The target is the PH domain of human pleckstrin homology domain-containing family N member 1: AVCASRVKLQHLPAQEQWDRLLVLYPTSLAIFSEELDGLCFKGELPLRAVHINLEEKEKQIRSFLIEGPLINTIRVVCASYEDYGHWLLCLRAVTHRE

The starting nanobody, numbered sequentially along its chain, is: EVQLVESGGGLVQPGGSLTLSCAASGFTVSDHPMAWYRQAPGKKRELVAGIKSDGSTNYADSVKGRFTISRDNAKNSVYLQMNSLRAEDTAVYYCAAGSKFGGEPLPYTPYWGQGTLVTVSS

Folding the sequences together gives this model.
Amino acid sequence: AVCASRVKLQHLPAQEQWDRLLVLYPTSLAIFSEELDGLCFKGELPLRAVHINLEEKEKQIRSFLIEGPLINTIRVVCASYEDYGHWLLCLRAVTHRE
Amino acid sequence: EVQLVESGGGLVQPGGSLTLSCAASGFTVSDHPMAWYRQAPGKKRELVAGIKSDGSTNYADSVKGRFTISRDNAKNSVYLQMNSLRAEDTAVYYCAAGSKFGGEPLPYTPYWGQGTLVTVSS
């Protein structure tokens, strides 16, 4: 994996946040929940189907948005600014211009 | 059982108009992002228009101002109004439904209809 951390996911427009392990692979984002028996796979988003929105307003709450025509927008809230900084670097590395 | 059934395709002259319909069953269209894609012979399938659960819409640059996506929740249907049609709009048009991530995230598995052919020819 290129990057992984615990995050809170919010599936807009819903207000509820979900505790998830978010894992970045070179071509996809995988979403897991941490259960008593281990990790439970919740979903995978191909990077070609989405784009990452890094608006300044989201930076203030350590978050970025995952957008795409076939998903409702997902807000990813990082646990710390250190995690947020690592995610930005990793995401730029895998979503660089062709 | 999830089904998407497109209708309304046909032969039309350049400059004409056509309305495509997508009737959905097995889920509520307002809970899912919905989109129209098209595929012309020898080309890759491309996004035409999308409408999200909150009603926000997006369009490919090539169709902005000419095409309008809409949703009728009572009929559980999505529509594509196509105006000022051009030869390059000739394609098979597909309705697509995206994943719902409401209270419980689901795997990313878009559903596709079988398509409806639109031919723009003089």

All structures and outcomes here are computer predictions, and none has been tested in the laboratory.

Q: With the starting nanobody as the template, what does P33Y/S53N/G102S do?

A: Predicted affinity decreases sharply. In the template, Pro33 of CDR1 rests against the target's Leu70 and Ile71, Ser53 of CDR2 hydrogen-bonds to target Asn72, and Gly102 of CDR3 grazes target His11 and Trp18. The mutant cannot be placed reliably on the target, and no one change can be blamed.

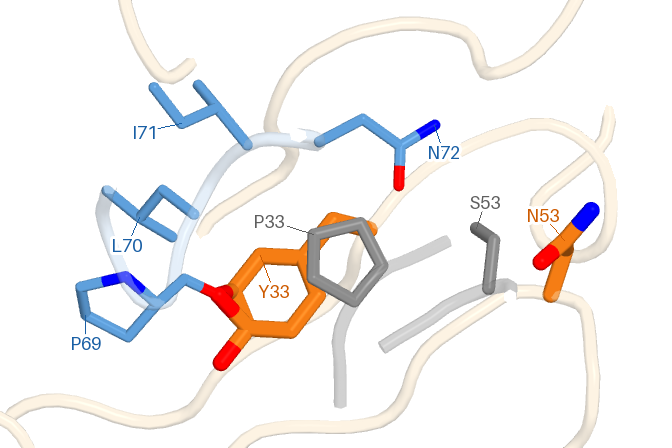
P33Y/S53N beside target Pro69, Leu70, Ile71 and Asn72, with old side chains gray, new ones orange and target residues blue. Only one of the repeated predictions is pictured each time, with dashes for its possible hydrogen bonds; the text follows the consensus of the predictions, so the two can differ.

Q: How does G103L, in CDR3, fare?

A: It is predicted to be harmless, but brings no gain and is not kept. Gly103 only brushes target Trp18, whereas leucine lies against target His11. Meanwhile the binder's Ser99 loses its backbone hydrogen bond with target Leu70, so gain and loss may cancel.

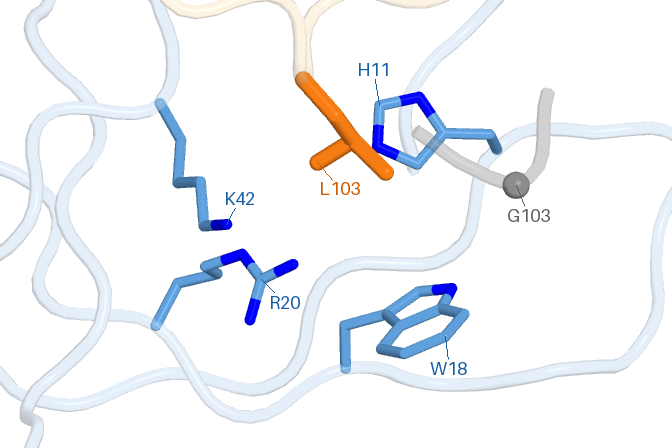
G103L near target His11, Trp18, Arg20 and Lys42, with the old binder laid onto the new pose.

Q: What follows from F101T/G103S/Y108I, all in CDR3?

A: The mutant is a poorer predicted binder. The template's Phe101 contacts target His11 and Leu45, and its Tyr108 covers a hydrophobic patch of target Leu45, Pro46, Ala49, Leu70 and Ile71. Smaller, branched side chains may cover these surfaces less well than aromatic rings, though the mutant's placement is too uncertain to tell.

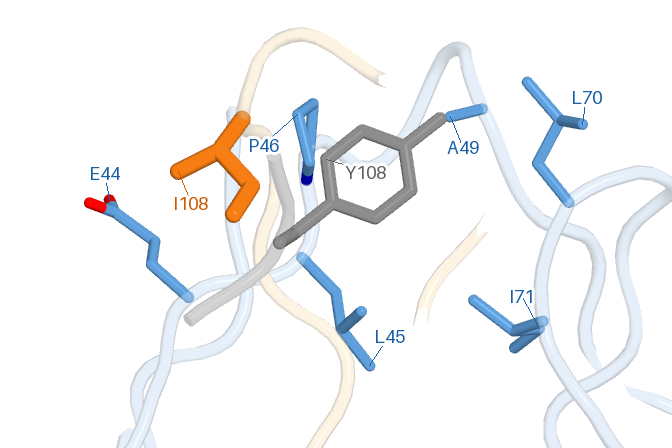
Y108I laid onto the earlier pose, near target Leu45, Pro46, Ala49, Leu70 and Ile71.

Q: What about G98I/L106D/P107Y, in the same loop?

A: These changes are predicted to impair binding severely. Each original residue makes only light contact: Gly98 with target Leu70, Leu106 with target Lys42 and Gly43, and Pro107 with that same glycine. No dependable complex emerges for the mutant, leaving the cause unresolved.

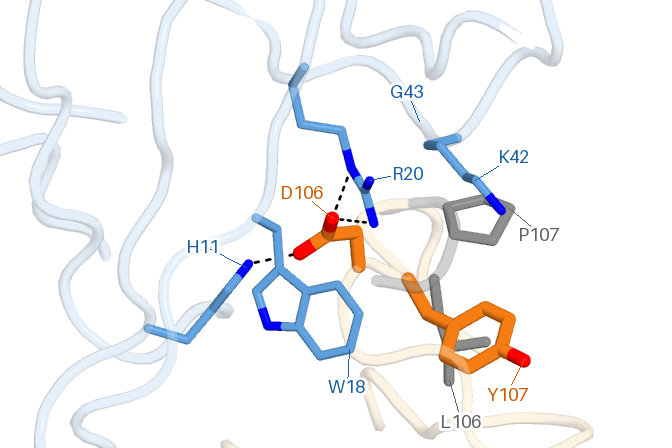
L106D/P107Y with target His11, Trp18, Arg20, Lys42 and Gly43.

Q: What does N58E/L106Y/P107L do?

A: Predicted affinity increases greatly, and this mutant becomes the template. Where Leu106 skimmed the surface, Tyr106 nestles among target Leu9, His11, Ile31, Lys42, Gly43 and Ile74, all on strands. It also hydrogen-bonds to target His11 and Arg20 and pairs its backbone with that of target Glu44. A broad ring with a polar tip seems to suit this partly greasy, partly polar site.

In CDR2, Glu58 reaches target Pro69, whereas Asn58 had no consistent partner. The binder's Leu107 loses proline's light touch on target Gly43. The contacts point to Tyr106, but this mutant alone cannot divide the credit.

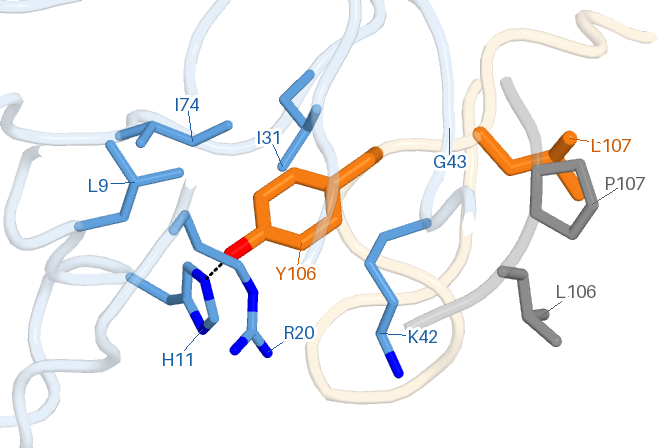
L106Y/P107L among target Leu9, His11, Arg20, Ile31, Lys42, Gly43 and Ile74, with the old binder laid onto the new pose.

Q: How does D31S, in CDR1, compare with this template?

A: It is inferior by the score. Neither aspartate nor serine holds a lasting contact with the target, and the binder's Glu104 even gains one with target Lys42. The contacts do not explain the decline.

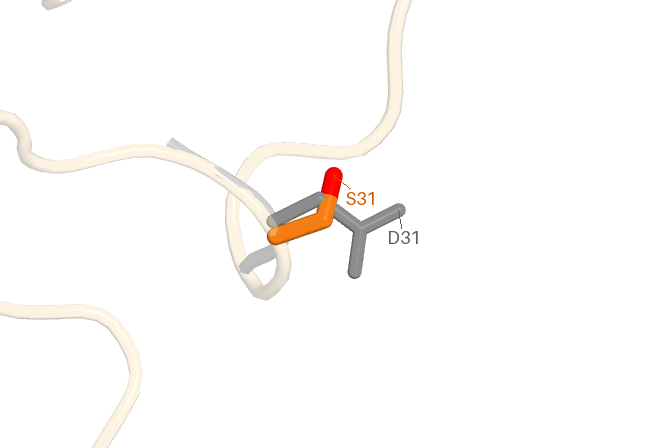
D31S, with no target residue close enough to be drawn.

Q: What is the effect of G98K, in CDR3?

A: It is predicted to be very harmful. Gly98 lies just within reach of target Leu70, and with lysine there the nanobody has no convincing placement. A long, charged side chain may not fit, or the loop may need glycine's backbone freedom.

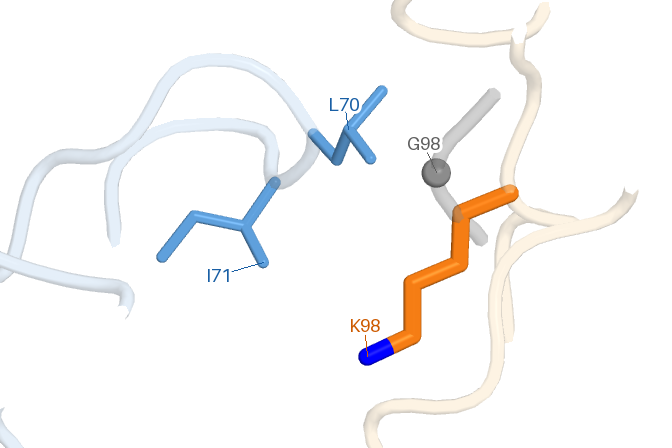
G98K beside target Leu70 and Ile71.

Q: What happens with P33L, in CDR1?

A: Predicted affinity decreases steeply. Pro33 sits against Leu70 and Ile71 in a target loop, while the leucine mutant yields no trustworthy complex. Hydrophobicity alone appears insufficient, and proline's compact ring or constrained backbone may be what matters.

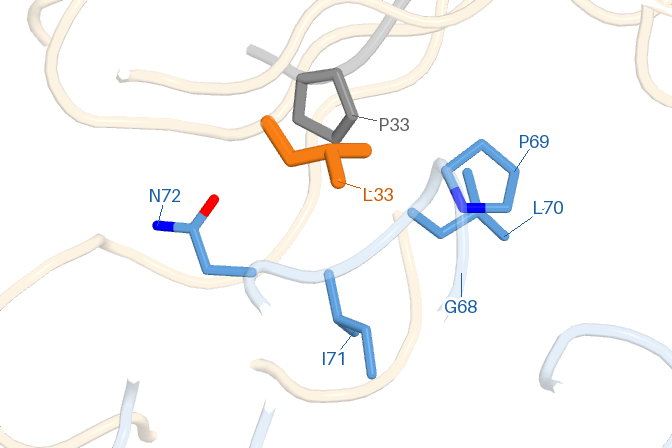
P33L beside the target loop from Gly68 to Asn72.

Q: How does Y108L, in CDR3, turn out?

A: It is predicted to impair binding. In this template Tyr108 contacts target Pro46, Ala49 and Ile71. Leucine gives up Ala49 but adds target Leu45 and Leu70. Elsewhere, the binder's Ala96 leaves target Leu70, its Asp31 and Ser99 gain backbone hydrogen bonds to target Asn72, and its Asp54 meets target Pro13. These additions apparently do not make up for the fit of the tyrosine.

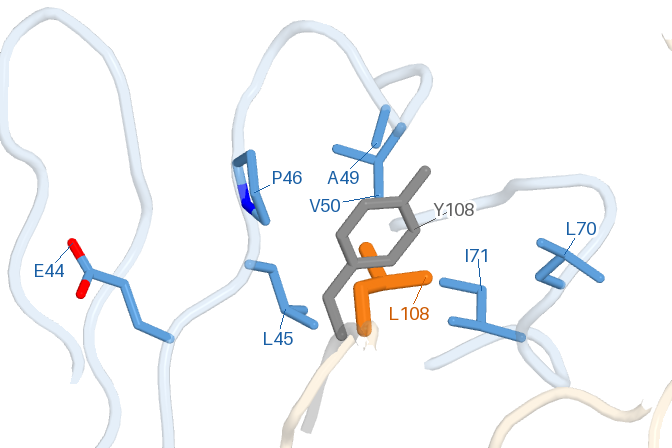
Y108L with target Leu45, Pro46, Ala49, Leu70 and Ile71.

Q: And Y106Q, two residues earlier?

A: This is a poorer predicted binder. Glutamine merely grazes target Lys42 and Gly43, losing tyrosine's extensive packing and its hydrogen bonds to target His11, Arg20 and Glu44. New contacts from binder Leu107 to target Phe41 and binder Tyr108 to target Leu45 do not compensate. This single change supports a role for Tyr106 itself, and suggests that polarity without the ring is not enough.

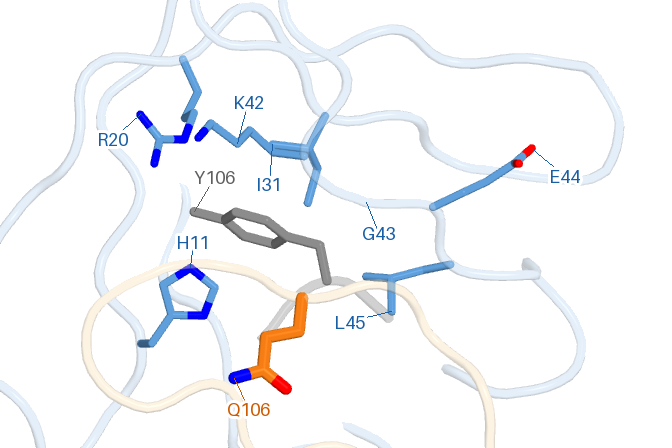
Y106Q with target His11, Arg20, Ile31, Lys42, Gly43 and Glu44.

Q: What comes of P33L/G98R/P105D?

A: The mutant is far inferior by the score. The template's Pro33 and Gly98 adjoin target Leu70, and its Pro105 leans on target His11. The new contacts cannot be modelled reliably. P33L is very damaging alone, so little can be learned about the other two changes.

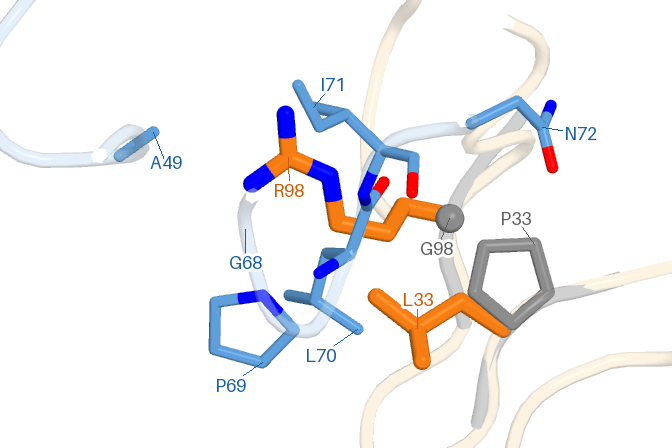
P33L/G98R laid onto the earlier pose, near target Ala49 and Gly68 through Asn72.

Q: How does P33D/F101Y/Y106N fare?

A: Predicted affinity decreases greatly. All three replaced residues touch the target: Pro33 at Leu70 and Ile71, Phe101 now at Leu12, Pro13 and Asn72, and Tyr106 across the strands. The mutant's position is uncertain. A charge beside hydrophobic residues and the loss of the Tyr106 ring are both plausible causes.

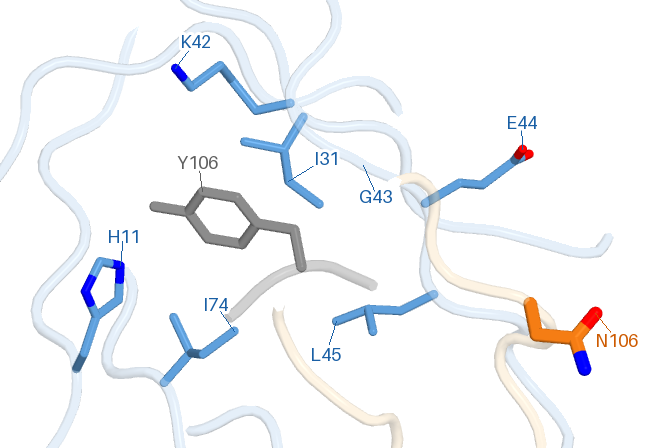
Y106N laid onto the earlier pose, near target His11, Ile31, Lys42, Gly43, Glu44 and Ile74.

Q: What does P33N/Y108N/P110S do?

A: The combination is predicted to be very harmful. The binder's Pro33, Tyr108 and, more lightly, Pro110 meet the hydrophobic surface around target Leu70 and Ile71. Small polar side chains probably match it poorly, but there is no reliable complex from which to judge them.

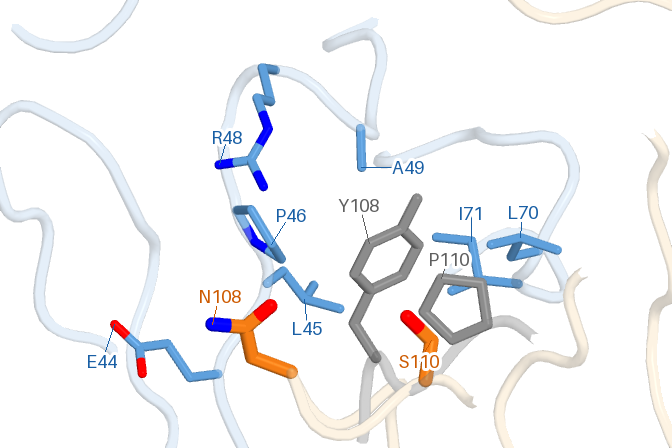
Y108N/P110S with target Leu45, Pro46, Ala49, Leu70 and Ile71.

Q: What is the result of Y108W?

A: The mutant is a much poorer predicted binder. Tryptophan keeps tyrosine's contacts with target Pro46 and Ala49 but trades target Ile71 for Leu70. Since the smaller leucine also falls short, this patch seems to favor tyrosine's particular size and shape, or perhaps its hydroxyl.

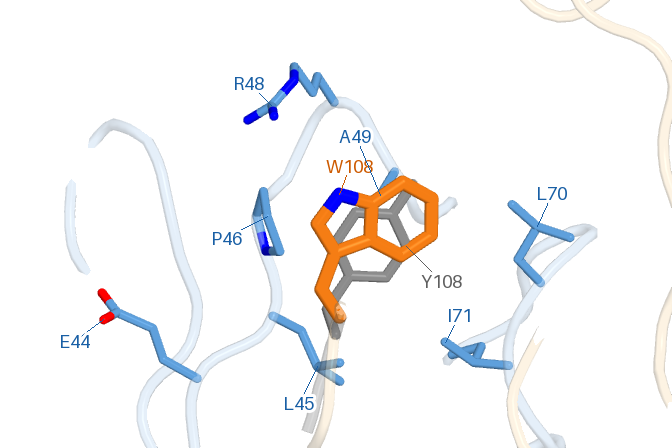
Y108W with target Leu45, Pro46, Ala49, Leu70 and Ile71.

Q: What about P33F?

A: It is predicted to impair binding severely. Proline's packing against target Leu70 and Ile71 gives way to a complex with no well-defined arrangement. An aromatic ring appears no more able than leucine to reproduce proline's shape.

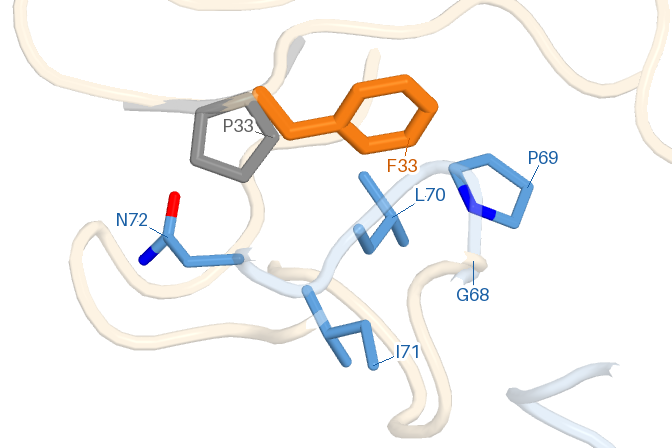
P33F laid onto the earlier pose, beside target Gly68 through Asn72.

Q: How does K52I, in CDR2, turn out?

A: There is a large decrease in predicted affinity. Lys52 hydrogen-bonds to the backbone of target Gly68 and Ile71, which an isoleucine side chain cannot do. The mutant cannot be positioned with any certainty, suggesting that lysine's amino group helps anchor this target loop.

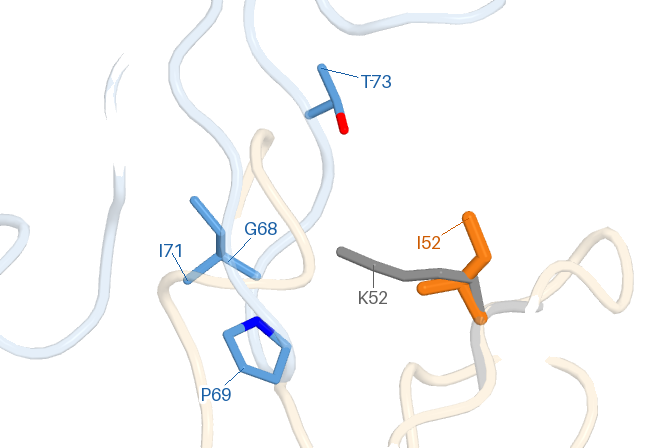
K52I laid onto the earlier pose, near target Gly68, Pro69, Ile71 and Thr73.

Q: What happens with P33G?

A: It is far inferior by the score. Proline's packing on target Leu70 and Ile71 dwindles to a glancing contact with Pro69 and Leu70, and the nanobody shifts. Its Lys52 loses the bond to target Gly68, and its Tyr106 loses target Leu9 and the bond to His11. Its Tyr108 now bonds to that histidine and packs against it and target Ile31. Excess bulk therefore cannot explain every loss at position 33, where proline probably helps align the whole interface.

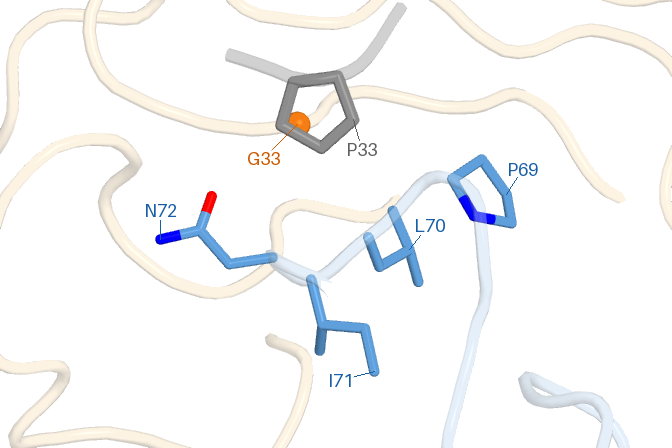
P33G with target Pro69, Leu70, Ile71 and Asn72.

Q: What is the effect of P105S, in CDR3?

A: It is predicted to improve binding, and the mutant becomes the template. Ser105 itself only skims target Lys42, whereas proline rested on target His11, and the binder's Glu58 lets go of target Pro69. However, the backbones of binder Phe101 and Gly103 gain hydrogen bonds to target Asn72 and Arg20, respectively, and binder Tyr108 picks up target Leu45. Removing proline's constraint may let the rest of CDR3 settle more closely.

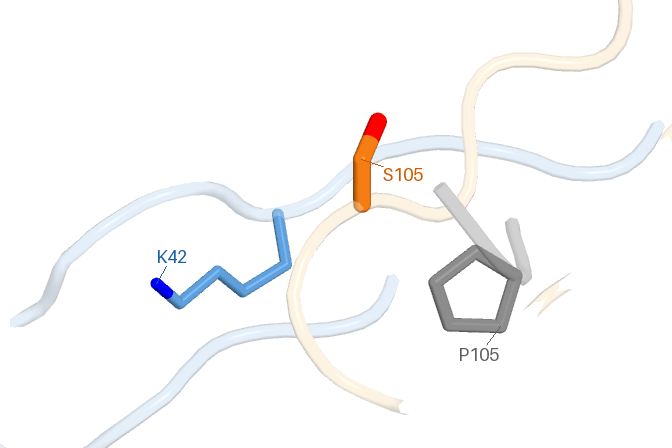
P105S beside target Lys42, with the old binder laid onto the new pose.

Q: How does F101V/Y106L/Y108L compare with this template?

A: It is a far poorer predicted binder. Phe101 lay against target Leu45, Ile71 and Ile74, while valine just brushes His11 and Asn72. Leu106 keeps no lasting hold on tyrosine's site, and Leu108 leaves the hydrophobic patch for target Glu44. The binder's Gly103 loses its bond to target Arg20, although its Ser53 gains bonds to target Asn72. Together, the smaller aliphatic side chains seem unable to replace the rings.

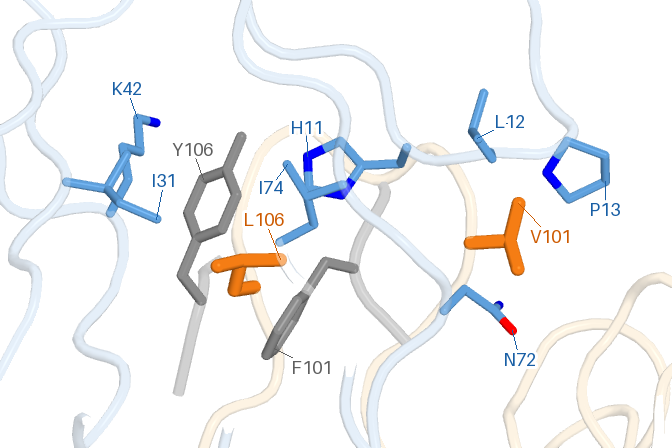
F101V/Y106L with target His11, Leu12, Pro13, Ile31, Lys42, Asn72 and Ile74.

Q: Which design is best overall?

A: The nanobody carrying N58E/P105S/L106Y/P107L, a far better predicted binder than the start, with a confidently modelled interface: EVQLVESGGGLVQPGGSLTLSCAASGFTVSDHPMAWYRQAPGKKRELVAGIKSDGSTEYADSVKGRFTISRDNAKNSVYLQMNSLRAEDTAVYYCAAGSKFGGESYLYTPYWGQGTLVTVSS

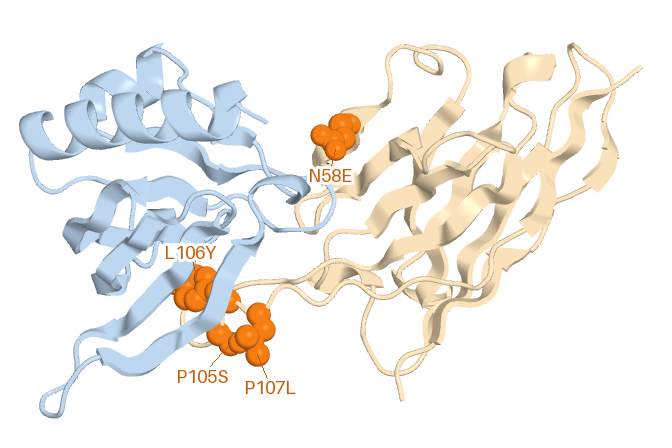
The whole final complex, with the target pale blue, the binder pale orange and side chains that differ from the start as orange spheres.

Q: What does this target want from a binder?

A: The predictions favor a close grip on the target loop from Gly68 to Asn72. The binder supplies a compact proline at 33, a lysine at 52 to donate hydrogen bonds to the loop's backbone, and a glycine at 98. Its Tyr37, Leu47, Ala96, Ser99 and Trp112 also meet this loop, though none is varied here.

They also favor aromatic rings in CDR3: tyrosine at 106 to pack and hydrogen-bond on the target's strands, and tyrosine at 108 to cover the patch around target Pro46 and Ile71. The binder's Phe101 appears to contribute too, but is never changed alone. Serine is preferred to proline at 105, possibly because it lets the neighboring backbone reach the target.

The predictions argue against replacing the binder's Pro33 with anything tried, larger or smaller, putting a long charged side chain at 98, removing the hydrogen-bond donor at 52, or exchanging either of those CDR3 tyrosines. They also prefer aspartate to serine at 31, although the contacts offer no reason.